# Fitting a minibinder to a helix-turn-helix protein

The starting design is a 65-residue minibinder that rests two helices against its target, a helix-turn-helix protein, and pairs a strand with the target's backbone.

Target: MKLLIINAQSLGSTIRDVRIQKGLTQAELGLKVQMHQKDISIFENNAGNIKLSRLLSICAMLGLKIIIEDDAGTKAGEDMW

Starting design: MSEEEERRRRFRRAAREALREALEAEERGESASLEALAERTRRKFERMERGEPVEFSLYLEPPSS

Here is the predicted structure of the unmutated complex.
Amino acid sequence: MKLLIINAQSLGSTIRDVRIQKGLTQAELGLKVQMHQKDISIFENNAGNIKLSRLLSICAMLGLKIIIEDDAGTKAGEDMW
Amino acid sequence: MSEEEERRRRFRRAAREALREALEAEERGESASLEALAERTRRKFERMERGEPVEFSLYLEPPSS
Repeated sequence: MKLLIINAQSLGSTIRDVRIQKGLTQAELGLKVQMHQKDISIFENNAGNIKLSRLLSICAMLGLKIIIEDDAGTKAGEDMW
Repeated sequence: MSEEEERRRRFRRAAREALREALEAEERGESASLEALAERTRRKFERMERGEPVEFSLYLEPPSS
């Protein structure tokens, strides 16, 4: 299943959906990645300026892999991030 | 090793190097986004492929279970 990232708002809403599926509140996710609940809320509603290091931590906590795939089907980031 | 496997290794190398560069740029106070990471990866891979344009998709992949 691919969750396509096309802009900052799509990224935030995708993360929110996965967090809810995992049964986590914003406060619980924030504790796990060392962010305040308010910062998680801001990120989920407007992900435009999140630090890449924090985004990677959130994805790792949620079990998500960030994938870059070319038009030939070659993938990167699956097991190297 | 097949041509496809070699291309896959070059692509993965380009992405790993691009990630390192993006994180270093973030430590210097530069903005580093997923779009910037994808652009760094594209540029590195295009150089390995001698400048042939490559289109990338960015997405999240959940674990299988």

The binder's strand runs between the target's N-terminal segment and its K65–D70 strand. On helix 1, binder F11 lies against target I68 and T74–A76, while on helix 2, binder L34 meets target L11, L55 and I66.

All structures and outcomes here are computed predictions, untested by experiment. Each design is made from, and compared with, the best so far, called the reference. Substitutions always refer to the binder.

## 1. F56L+S57T

This pair is predicted to stabilize the complex and becomes the reference. Leucine keeps phenylalanine's contacts with target I68 and D70, and threonine keeps the backbone hydrogen bond to target E69. Threonine's preference for strands may help, though neither substitution is tested alone.

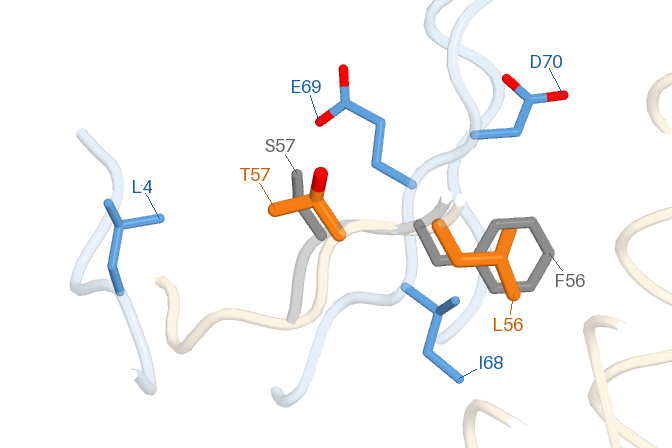
F56L+S57T near target I68, E69 and D70, with old side chains gray, new ones orange and target residues blue. Here and below, any dashes link polar atoms that lie close in one sampled model; a bond that most other predictions lack is treated as absent in the text.

## 2. S31H+S33T+L37Y

The predicted effect is positive, and all three carry forward. In the binder's loop, H31 gains a hydrogen bond to the backbone of target N49, which T33 also touches. On helix 2, tyrosine trades target I68 and W81 for L52. Better anchoring of the loop is one plausible explanation.

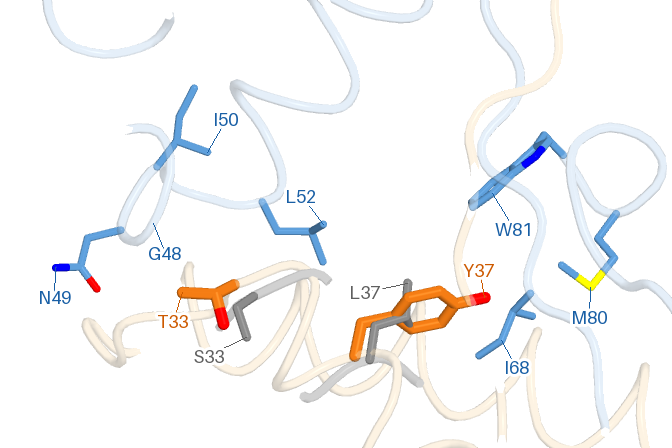
L37Y and S33T among target N49, L52, I68 and W81.

## 3. E26M+H31N+Y59D

This design is a far poorer predicted binder, with no reliable placement on the target. In the reference, binder E26 and H31 hydrogen-bond to the target, and Y59 covers target L4, I67 and E69. Aspartate would replace that aromatic cover with a negative charge near target E69, a possible source of repulsion.

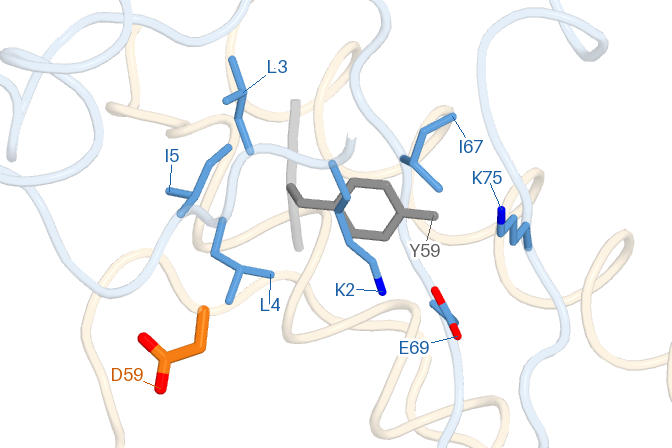
Y59D laid onto the reference pose, beside target L4, I67 and E69.

## 4. E55R+L58V

The combination is predicted to be neutral, so the reference stays. Arginine keeps glutamate's backbone hydrogen bond to target D71 without adding a salt bridge. Valine pairs with the backbone of target I6 instead of I5 and loses leucine's contact with target I68.

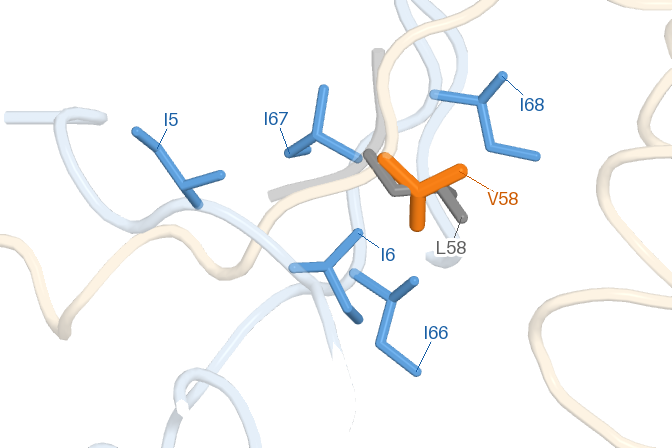
L58V near target I5, I6 and I68.

## 5. A32V+T41V+L58V

Together these are predicted to be beneficial, giving a new reference. Binder V32 keeps its backbone bond to target L52, V58 preserves leucine's contacts with target I5 and I68, and V41 only grazes target I68, where threonine was in closer contact. These small differences do not explain the gain.

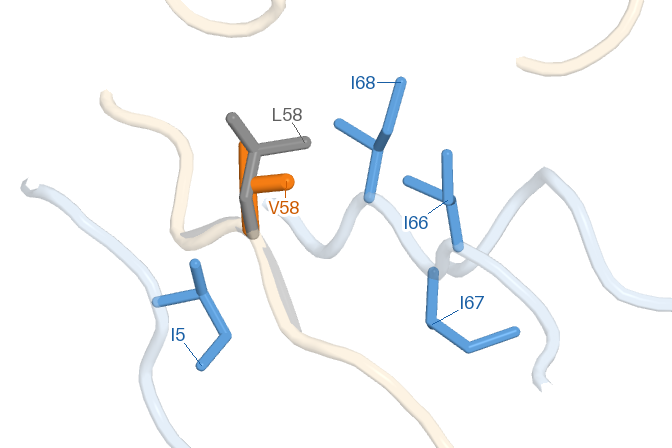
L58V alongside target I5 and I66–I68.

## 6. L19K+Y59Q+L60F

This set is predicted to destabilize the complex. Lysine stays against target W81 and adds a hydrogen bond to its backbone, while phenylalanine additionally reaches target C59. Glutamine keeps tyrosine's hydrogen bonds but loses its packing against target K2, L3 and I67. Binder V58 also loses target I5 and I68, suggesting a less well seated strand.

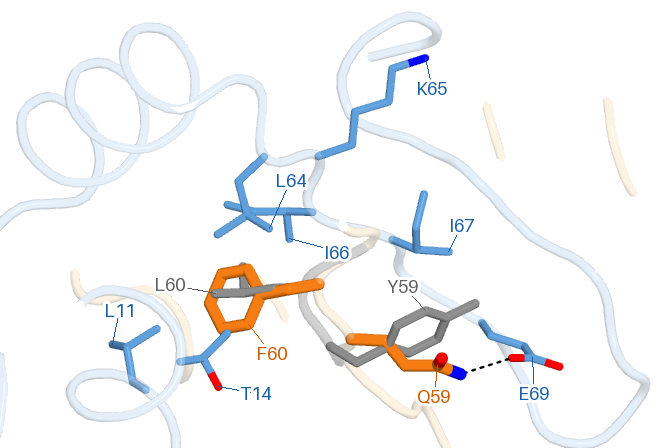
L60F and Y59Q with target L11, T14, I67 and E69.

## 7. E26M+E55R

The result is a better predicted binder, which becomes the reference. Arginine replaces a like-charge approach to target D71 with a salt bridge and lies against target M1 and L3. Methionine touches target S53 but gives up glutamate's hydrogen bonds. The charge reversal may drive the gain, although E55R forms no such bridge in design 4.

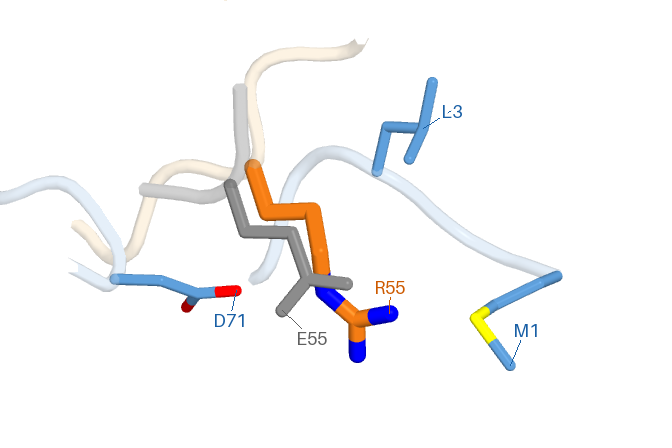
E55R beside target M1, L3 and D71.

## 8. L34A+V58F

The predicted effect is strongly negative. Alanine keeps the backbone bond to target I50 but loses leucine's nonpolar contacts with target I6, I50 and L55. Phenylalanine extends to target L11, L55 and I66, yet bulk added from the strand apparently cannot replace the packing lost from helix 2.

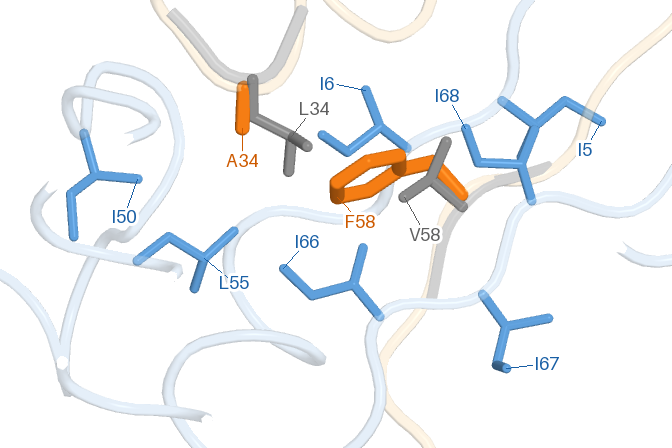
V58F and L34A among target I6, I50, L55 and I66.

## 9. A15Y+V58Y

These tyrosines are predicted to be highly deleterious. Binder position 15 switches from target M80 to I68 and A76, while position 58 loses target I6. Binder R7, R12 and R16 also lose contacts with the target's C-terminal stretch, which the larger rings may displace.

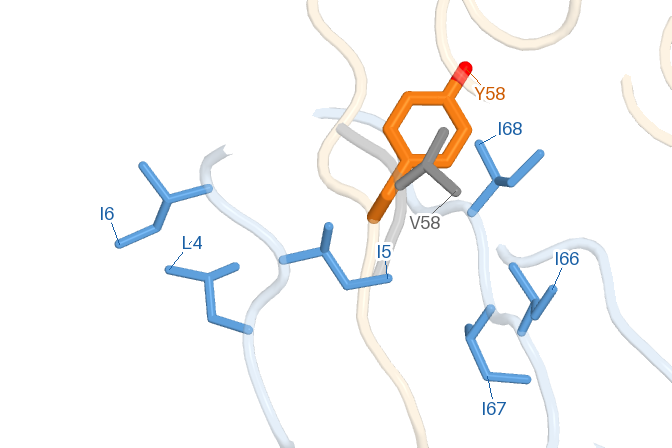
V58Y near target I5, I6 and I68.

## 10. R8K+F11N

A large destabilization is predicted. Lysine loses arginine's salt bridge to target E78. Asparagine retains target T74 but loses phenylalanine's contacts with target I68, K75 and A76. Helix 1 contacts with target M80 and W81 also drop away, suggesting that the original pair helps hold the target's tail in place.

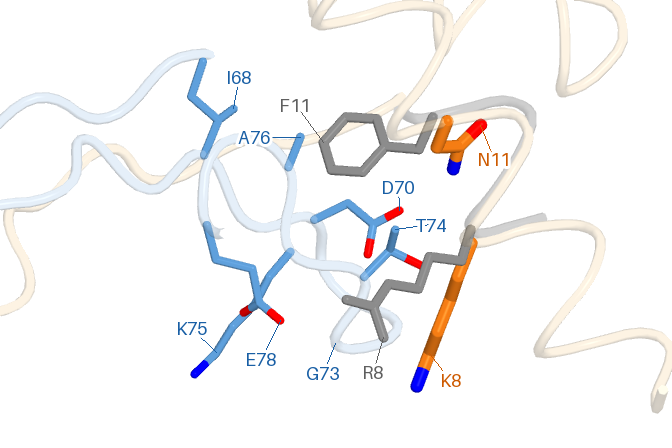
F11N and R8K with target I68, T74–A76 and E78.

## 11. R16W+R55H+V58I

This design is a poorer predicted binder. Isoleucine preserves valine's contacts, and tryptophan still touches target M80. Replacing the arginines, however, removes salt bridges to target D79 and D71, which seems the likelier cost.

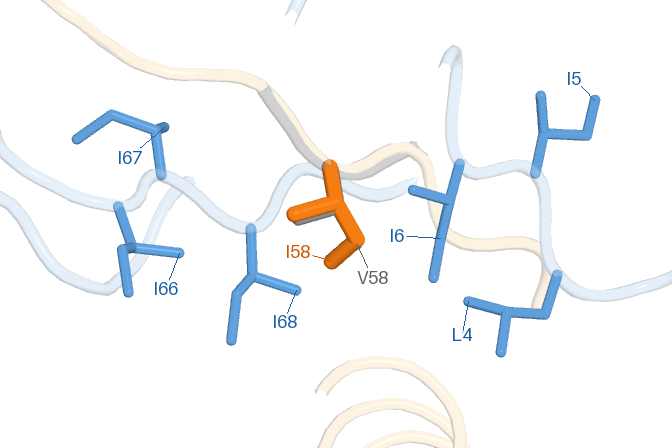
V58I beside target I5, I6 and I68.

## 12. L34V+F45G

The pair is predicted to be severely deleterious, leaving the binder's position uncertain. Valine may be too short to fill leucine's place among target I6, I50 and L55. Binder F45 only brushes target D70 in the reference, but glycine there could weaken helix 2 itself.

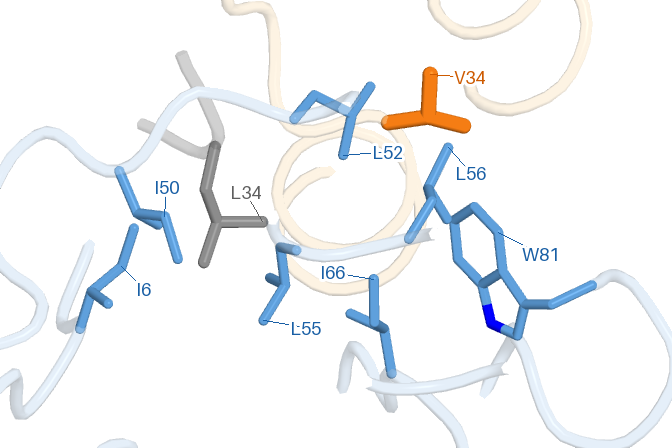
L34V laid onto the reference pose, among target I6, I50 and L55.

## 13. Y37L+L56I+V58L

Here the predicted effect is sharply negative. Binder positions 37 and 56 both lose target I68, position 56 loses its backbone bonds to target L3 and I5, and position 58 loses target I5 and I6. Since earlier references accommodate L58, the other substitutions or the combination may be responsible.

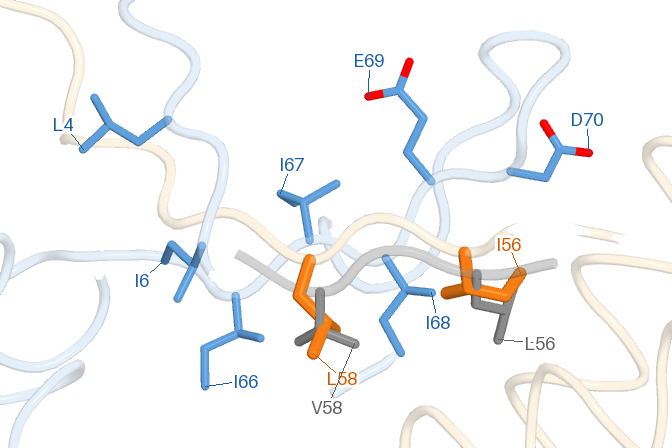
V58L and L56I near target I6, I68 and D70.

## 14. R12E+R55K+T57E

The complex is predicted to be much less stable. Lysine, though positive, does not reproduce arginine's salt bridge to target D71 or its packing against target M1 and L3. Binder position 12 loses target A76. Binder E57 keeps its backbone bond and touches target L4, but added glutamates may suit this acidic region poorly.

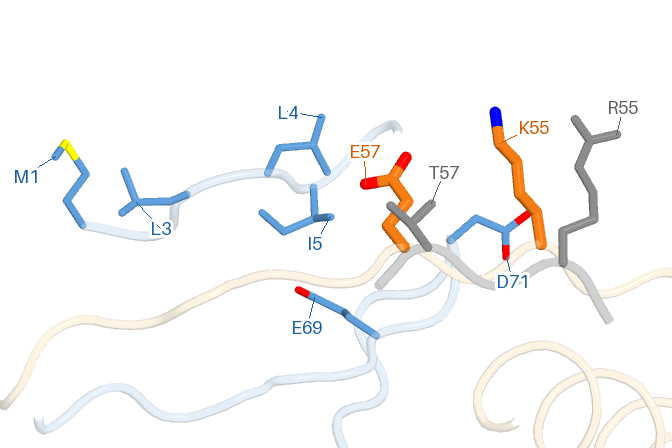
R55K and T57E with target M1, L3, E69 and D71.

## 15. R55L+L56Y+Y59E

This is a much poorer predicted binder, and no dependable arrangement emerges. Leucine cannot form arginine's salt bridge to target D71, tyrosine may crowd target I68, and glutamate would sit near target E69, echoing the charge mismatch suspected in design 3.

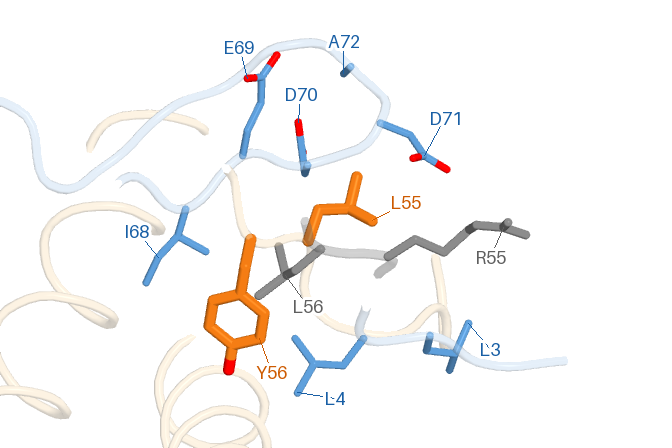
R55L and L56Y laid onto the reference pose, near target L3, I68 and D71.

## 16. A38I+T57S

These substitutions are predicted to destabilize the complex greatly. Position 38 of the binder moves from target L4 to W81, the pose shifts, and binder F11 loses target T74 and K75. Serine keeps the backbone bond to target E69 and adds a hydrogen bond to D71, so isoleucine's bulk is the more plausible cause.

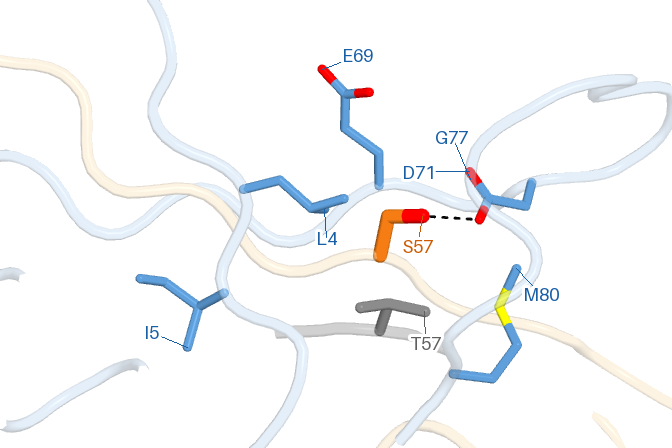
T57S beside target L4, E69 and D71.

## What this target wants

The best design is design 7, a far better predicted binder than the start. It carries E26M+S31H+A32V+S33T+L37Y+T41V+E55R+F56L+S57T+L58V.

Final design: MSEEEERRRRFRRAAREALREALEAMERGEHVTLEAYAERVRRKFERMERGEPVRLTVYLEPPSS

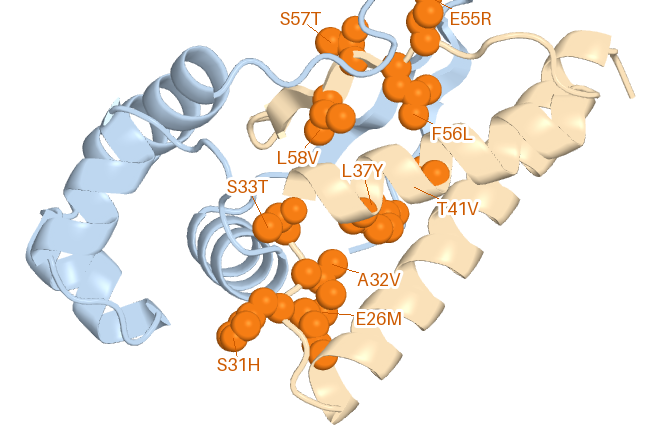
The final complex, with the target pale blue, the binder pale orange and side chains that differ from the start as orange spheres.

Because substitutions come in groups, individual preferences remain inferences. The predictions favor a binder strand paired with the target's backbone on both sides, with L56 and V58 against target I68, aromatic Y59 over target I67 and E69, and L60 among target L11, I15, L64 and I66.

On the binder's helices, they favor aromatic F11 and Y37 around target I68, a full-length leucine at 34 against target I6, I50 and L55, and small residues at 15 and 38. Around this nonpolar core, binder arginines 7, 8, 16 and 55 complement target D70, E78, D79 and D71, respectively.

The predictions argue against binders that shrink positions 11 or 34, put an aromatic ring at 58, place an acid at 59, or give up the salt-bridging arginines.